Biochemist: The target is a CopG family ribbon-helix-helix protein from Microbacteriaceae.

Target sequence: MARTVRLSPEAESKLTELASLMGQSKNSVIEKAVLELDARTIRRERVRRAFDRVRDRDAELLDRLSQ

Starting minibinder: SKSLRELYEDFKRLSQKEVKKFSKEDTIVLLSSMVELLLEKFSKLSKERRKKVINVLIVAMAPEEKRKIADEVLEKFGIPTSDSAEENAKEVLN

Predicted complex (target, then binder):
């Protein structure tokens, strides 16, 4: 369950800065960053699905307007 | 089979339901991607008609509280915004 991660010097510097600024442990900051990244992935998929629905579901509308 | 008006009204209703749930940032991404798709799809229309049709569709996708976002996206692509969106829709659908 425990993990060891190795961060680049730049990432470690940012992590130290964020932990200090937020008054939180480095582990807490990492957890929040992972959850934020996961939320962005989900939002990106939701947007792509909405785009695909218009392209596919509304294709007849678009075709008739293109004439 | 559905009339052009019925297709448009379904598109508007269903799109607004989805877009209503999106953040501002996600709305910008979706609408910008849609404009790019529509520019290619309507590439054989006159430039004037292409811009008008795209305006109508993009505005239709945006619920009222996100109309400014839709206008911003359209302006980024050089597509005129209009205060008479309903009149534009009638012209486009006829």
């Amino acid at each position: 369950m425990a993990r060891t991660v190795r961060l680049s010097p730049e990432a470690e510097s940012k992590l130290t800065e964020l932990a200090s600024l937020m008054g939180q442990s480095k582990n807490s900051v990492i957890e929040k960053a992972v959850l934020e990244l996961d939320a962005r992935t989900i939002r990106r998929e939701r947007v792509r699905r909405a785009f695909d629905r218009v392209r596919d579901r509304d294709a007849e509308l678009l075709d008739r307007l293109s004439q | 089979s559905k009339s052009l008006r019925e297709l448009y009204e379904d598109f508007k209703r269903l799109s607004q339901k989805e877009v209503k749930k999106f953040s501002k940032e996600d709305t910008i991404v979706l609408l910008s991607s849609m404009v790019e798709l529509l520019l290619e799809k309507f590439s054989k229309l006159s430039k004037e008609r292409r811009k008008k049709v795209i305006n109508v569709l993009i505005v239709a996708m945006a619920p009222e509280e996100k109309r400014k976002i839709a206008d911003e996206v359209l302006e980024k692509f050089g597509i005129p915004t209009s205060d008479s969106a309903e009149e534009n829709a009638k012209e486009v659908l006829n």

Structural biologist: Every structure and binding outcome here is predicted, not measured.

Biochemist: How is binding affected by V29M+L37Y in the binder?

Structural biologist: Positively, the prediction says. V29 only grazes the target's V47, whereas the longer methionine rests against both V47 and R43. Y37 keeps leucine's partners, target F51 and R55, and its ring may suit their flat side chains better. Either mutation could be responsible, and both carry forward in the incumbent, the best design so far.

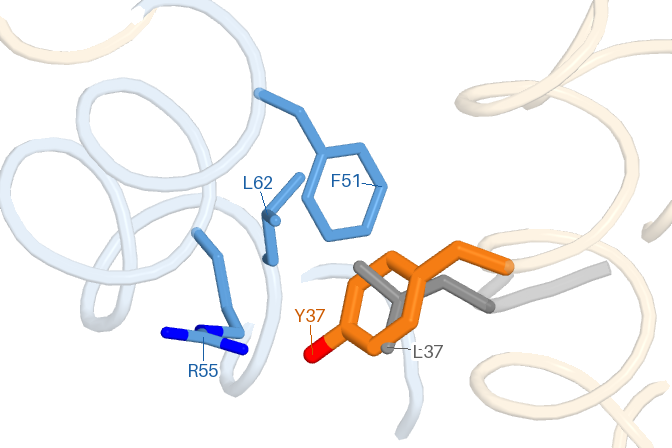
L37Y, with the old side chain gray, the new one orange, and target F51, R55 and L62 blue. In every panel, a dashed line is a polar contact in that particular model; the text follows the consensus of the predictions, so the two can differ.

Biochemist: If D26E+S33K were added, would binding suffer?

Structural biologist: No, predicted binding actually improves. E26 stays against target R43 and V47, keeping a salt bridge to R46 while giving up the one to R43. K33 lies against target F51, which serine hardly reaches, probably using its long hydrocarbon stem. Binder M29 also picks up target R44. The credit can't be divided, and this candidate becomes the incumbent.

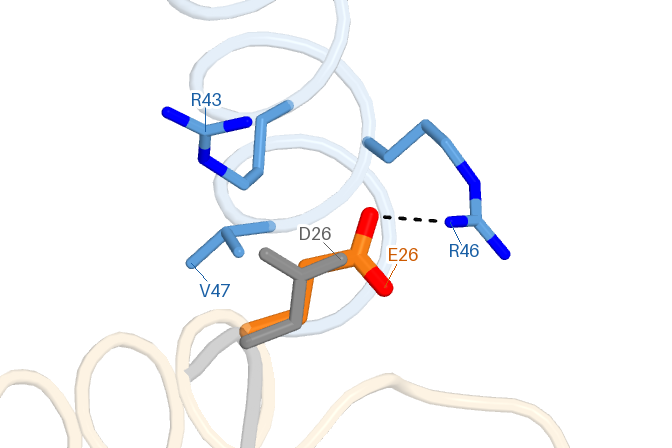
D26E beside target R43, R46 and V47.

Biochemist: I'm thinking about Y8N+E25R. Is it worth it?

Structural biologist: Not for binding, as no real change is expected. Binder position 8 only skims target L61 either way. E25R replaces a salt bridge to target R43 with neighboring positive charges, so that bridge appears dispensable. The incumbent stays.

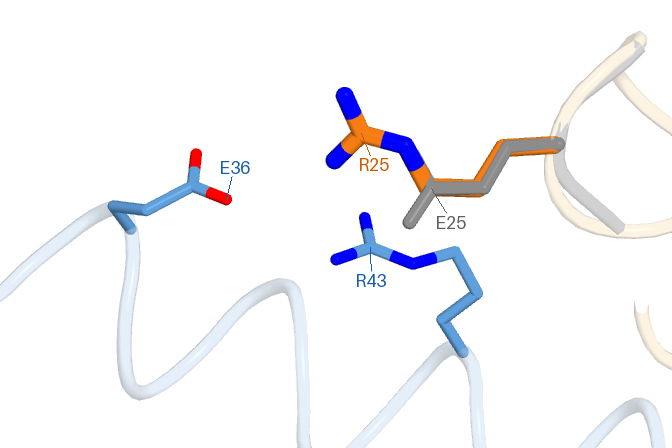
E25R with target E36 and R43.

Biochemist: What does S15R+M34E do to binding?

Structural biologist: It is predicted to weaken it greatly, so neither is kept. R15 gains a salt bridge to target D58 and a hydrogen bond to the backbone of A50, but puts positive charge near R57, serine's former hydrogen-bond partner. E34 loses target V54 and brings a carboxylate against F51. Charge on that greasy patch is a plausible cost, though R15 may contribute.

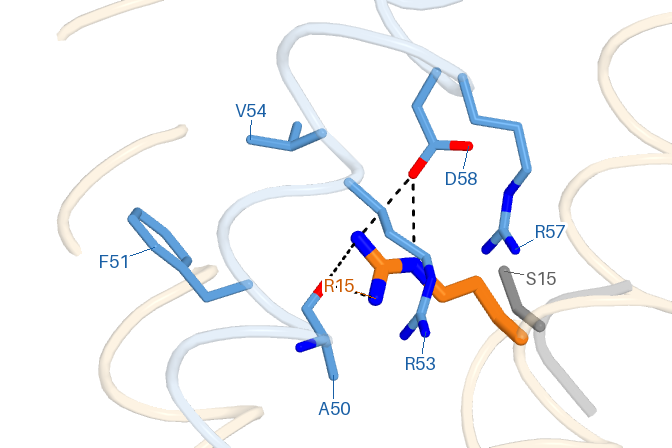
S15R among target residues including A50, R57 and D58.

Biochemist: Would binding suffer with E25D+F42M?

Structural biologist: No, it is expected to hold steady. The shorter D25 lets go of target R43, again suggesting that this salt bridge matters little. M42 covers target L62, L65 and S66 as phenylalanine does, so a flexible hydrophobic chain seems sufficient there. The incumbent is unchanged.

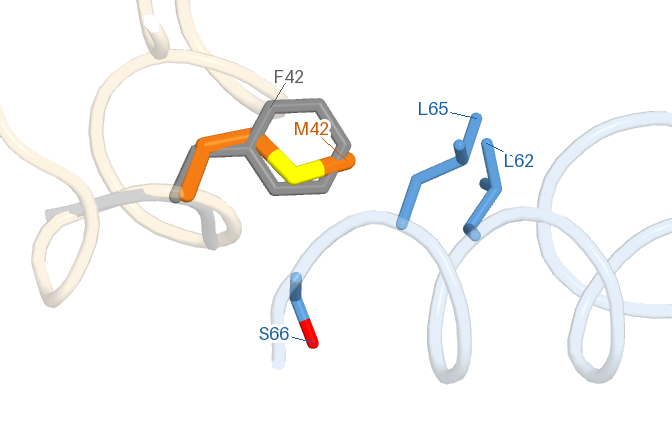
F42M beside target L62, L65 and S66.

Biochemist: Is M29V+K33I worth making?

Structural biologist: Probably not; binding is predicted to fall. Going back to valine at 29 keeps target V47 but gives up R43 and R44, which fits a need for reach. I33 still meets target F51, although its branched shape may sit differently. Both mutations are dropped.

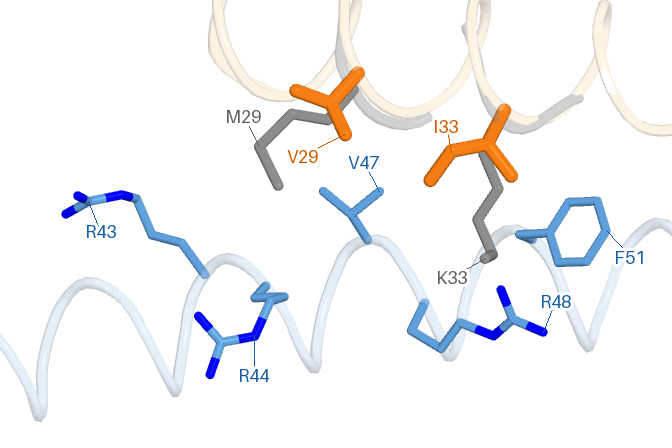
M29V+K33I with target residues including R43, R44, V47 and F51.

Biochemist: How does binding respond to Y37R+K41Y?

Structural biologist: Negatively, in the prediction. R37 keeps target F51 but loses R55, whose charge it shares. Y41 holds target L62 and reaches S66, but forfeits lysine's salt bridge to D63. Either loss could explain why the incumbent stays ahead.

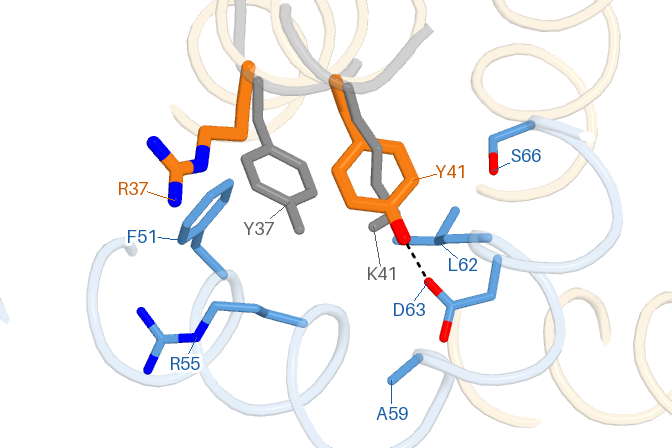
Y37R+K41Y with target residues including F51, R55, L62, D63 and S66.

Biochemist: If E26W+Y37A were made, would binding suffer?

Structural biologist: Yes, predicted binding suffers badly. W26 lies against target R43, R46 and V47 but cannot form a salt bridge, and binder M29 loses target R44. A37 still touches target F51 but falls short of R55. Removing the ring probably leaves that surface poorly covered, though tryptophan's bulk may also hurt. This candidate is set aside.

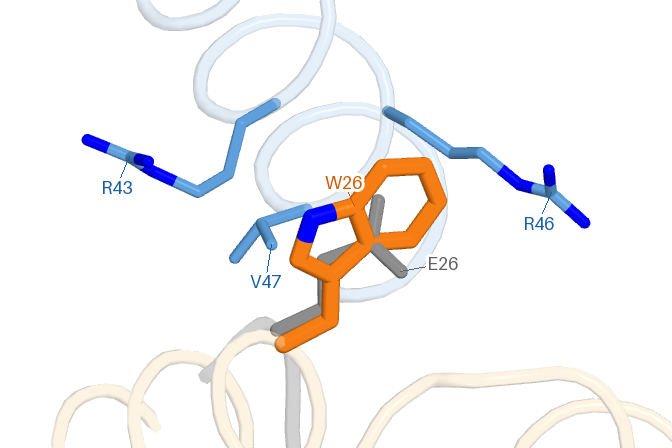
E26W next to target R43, R46 and V47.

Biochemist: Would F22A+E26R be worthwhile?

Structural biologist: Not for binding, which is predicted to stay about level. A22 loses the ring's contacts with target R46, V47 and A50. R26 remains against the target but faces R46 with a like charge instead of a salt bridge. The contacts don't explain why this is tolerated. The incumbent remains.

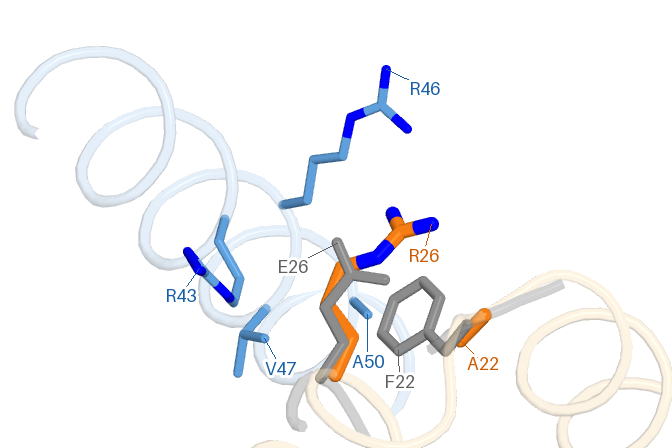
F22A+E26R with target R43, R46, V47 and A50.

Biochemist: How is binding affected by L7N+K33R?

Structural biologist: It isn't, really, as modelled. N7 retains target L61 but loses E60 and R64, while R33 offers target F51 a long stem much as lysine does. Binder E18 gains a salt bridge to target R57, which may offset the losses. Neither mutation carries forward.

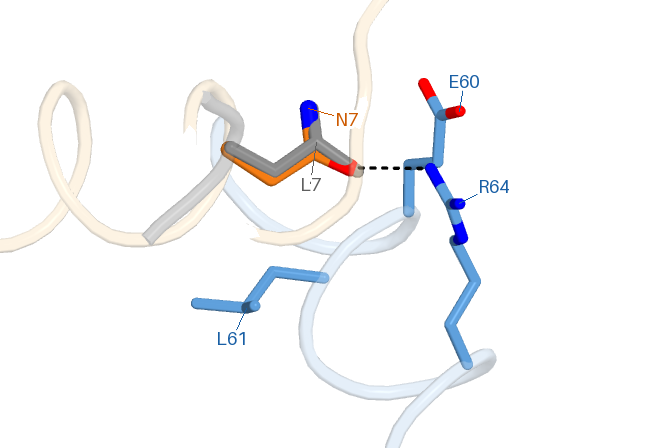
L7N beside target E60, L61 and R64.

Biochemist: Would M34R+Y37F harm binding?

Structural biologist: Yes, a large drop is predicted. R34 forms a salt bridge to target D58 and a hydrogen bond to the backbone of A50, but loses methionine's contact with F51. F37 keeps target F51 and trades R55 for V54. As with M34E, a charge enters a hydrophobic patch, and the new polar bonds may not repay the cost of shedding its water. The incumbent holds.

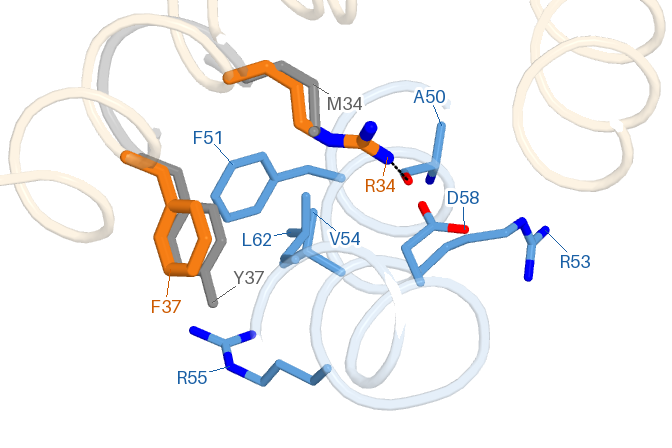
M34R+Y37F among target residues including A50, F51, V54, R55 and D58.

Biochemist: What about S3Y+V92I? Is that worth it?

Structural biologist: Not for binding; little change is expected. Y3 meets target E60 and R64 and hydrogen-bonds to E60. Meanwhile binder K2 and L7 lose target R64, and binder L4 loses target L65, so gains and losses may cancel. Position 92 stays at the fringe of target L65. Neither is adopted.

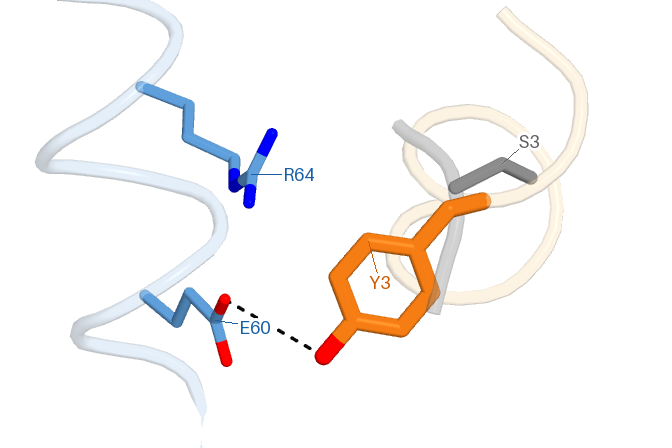
S3Y with target E60 and R64.

Biochemist: How does K33L+Y37F affect binding?

Structural biologist: Hardly at all, by prediction, so the incumbent stays. L33 still leans on target F51, suggesting that lysine's charge is not essential. F37 keeps target F51 and R55 and adds L62, so tyrosine's hydroxyl looks optional too.

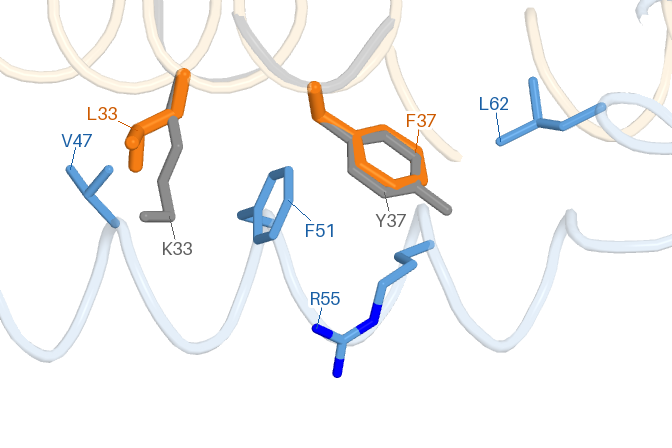
K33L+Y37F beside target V47, F51, R55 and L62.

Biochemist: If M29L+V53T were made, would binding suffer?

Structural biologist: No, computed binding holds steady. L29 loses target R44 but keeps V47 and, unlike valine, R43. Binder T53 is shaped much like the valine it replaces and still meets target L65. This candidate doesn't displace the incumbent.

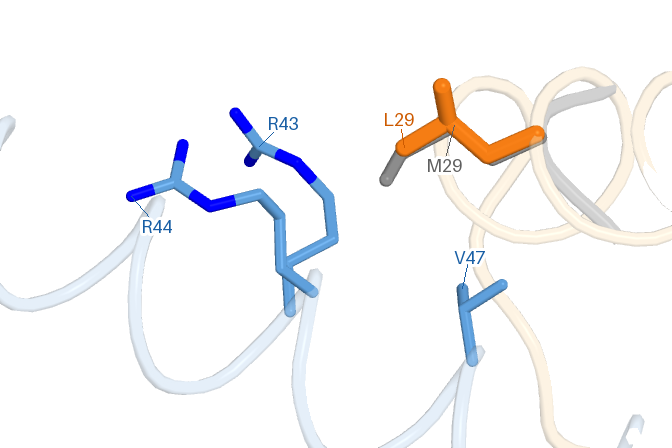
M29L near target R43, R44 and V47.

Biochemist: Is it worth pairing M29L+Y37F?

Structural biologist: Not for binding, where no change is expected. L29 again holds target R43 and V47, and F37 touches target F51, R55 and L62. The incumbent stays, but this repeated tolerance of phenylalanine points to M34R as the likelier problem in M34R+Y37F.

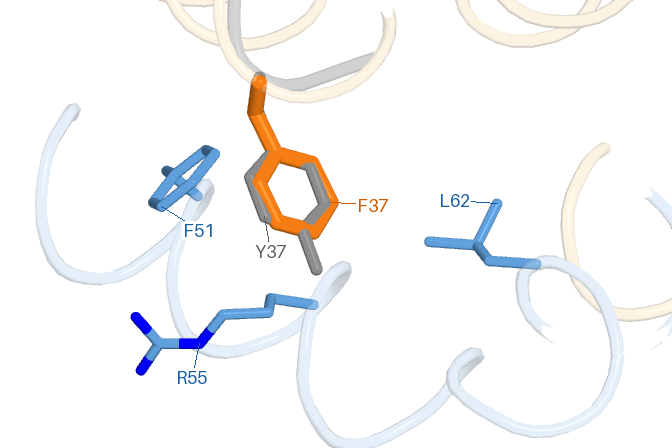
Y37F with target F51, R55 and L62.

Biochemist: What happens to binding with K2Y+E18Y?

Structural biologist: It falls sharply in the prediction. Position 2 loses its backbone hydrogen bond to target R64. Y18 touches target A50 and R53 but lacks glutamate's salt bridge to R53. Binder L7 also shifts from target E60 and L61 to D58 and L62, suggesting that the first helix sits differently. The shift or the lost bonds could be responsible, and neither mutation is kept.

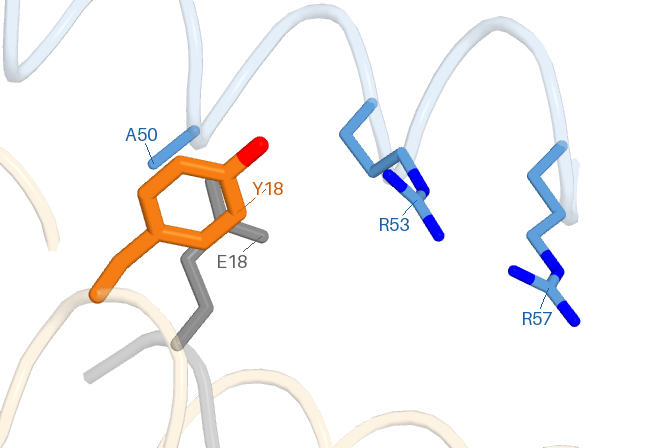
E18Y beside target A50, R53 and R57.

Biochemist: Would binding suffer under F11V+K33E?

Structural biologist: Yes, it is predicted to weaken. The smaller V11 keeps target D58 and L61 but no longer reaches V54. E33 still touches target F51, though a carboxylate may suit that ring less well. The effects can't be separated, and the incumbent stands.

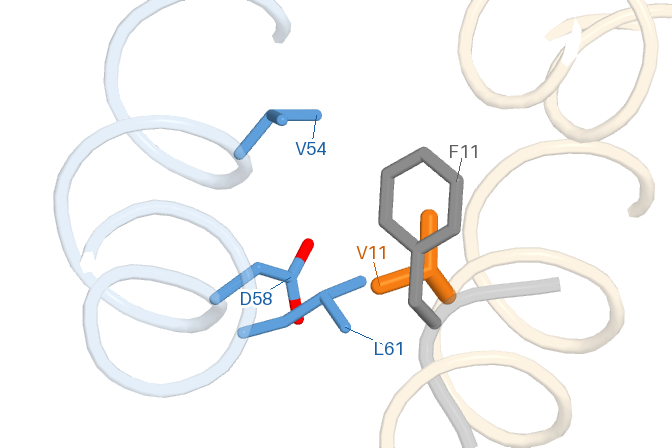
F11V next to target V54, D58 and L61.

Biochemist: I'm thinking about L30V+L38Y. Worth it?

Structural biologist: Probably not; binding is predicted to fall steeply. V30 keeps target V47 but loses A50 and F51. Y38 meets target L62 as leucine does, with more bulk to accommodate. Binder F22 also loses target V47, and binder K41 sits less closely against target D63. A gap at 30, crowding at 38, or both could be at work. The candidate is dropped.

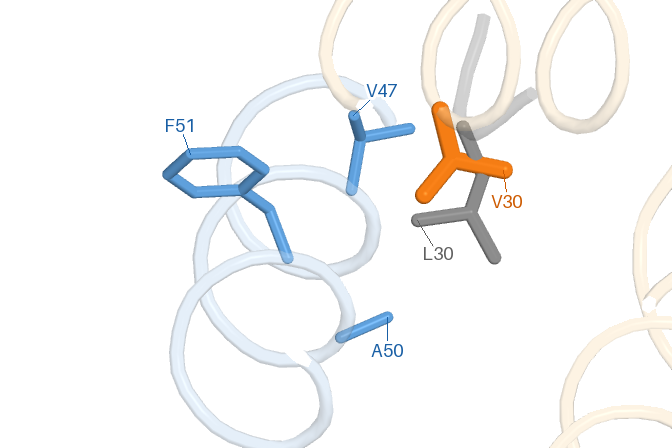
L30V with target V47, A50 and F51.

Biochemist: Which design is best overall?

Structural biologist: The one carrying D26E+V29M+S33K+L37Y. It is predicted to bind far better than the start, and its interface is modelled with confidence.

Final sequence: SKSLRELYEDFKRLSQKEVKKFSKEETIMLLSKMVEYLLEKFSKLSKERRKKVINVLIVAMAPEEKRKIADEVLEKFGIPTSDSAEENAKEVLN

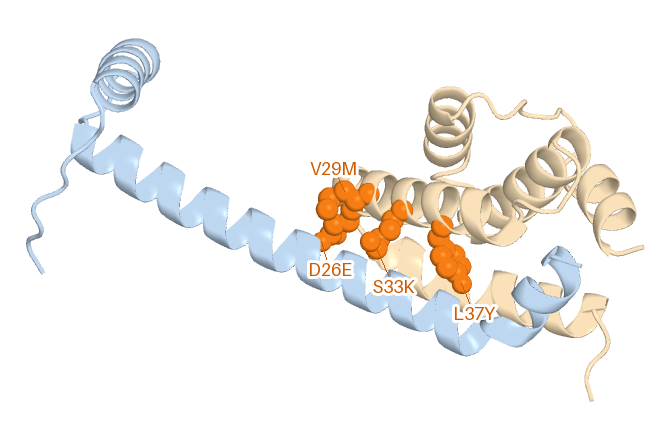
The final complex, with the target pale blue, the binder pale orange, and side chains that differ from the start as orange spheres.

Biochemist: So what does this target want from a binder?

Structural biologist: The predictions favor covering the hydrophobic helical stripe formed by target V47, A50, F51, V54, L61, L62 and L65. The binder's second helix does much of this through L30, M34, L38 and F42, helped by F11 from the first. They favor methionine or leucine at binder position 29, tyrosine or phenylalanine at 37, and lysine, arginine or leucine at 33 against target F51. Alongside the stripe, the salt bridges from binder E18 to target R53 and binder K41 to target D63 look worth keeping, while those from positions 25 and 26 seem negotiable.

Because the mutations come in pairs, each single-position lesson is an inference. With that caution, the predictions favor keeping charge out of binder position 34, avoiding smaller side chains at 11, 30 and 37 or valine at 29, and being wary of extra bulk at 38.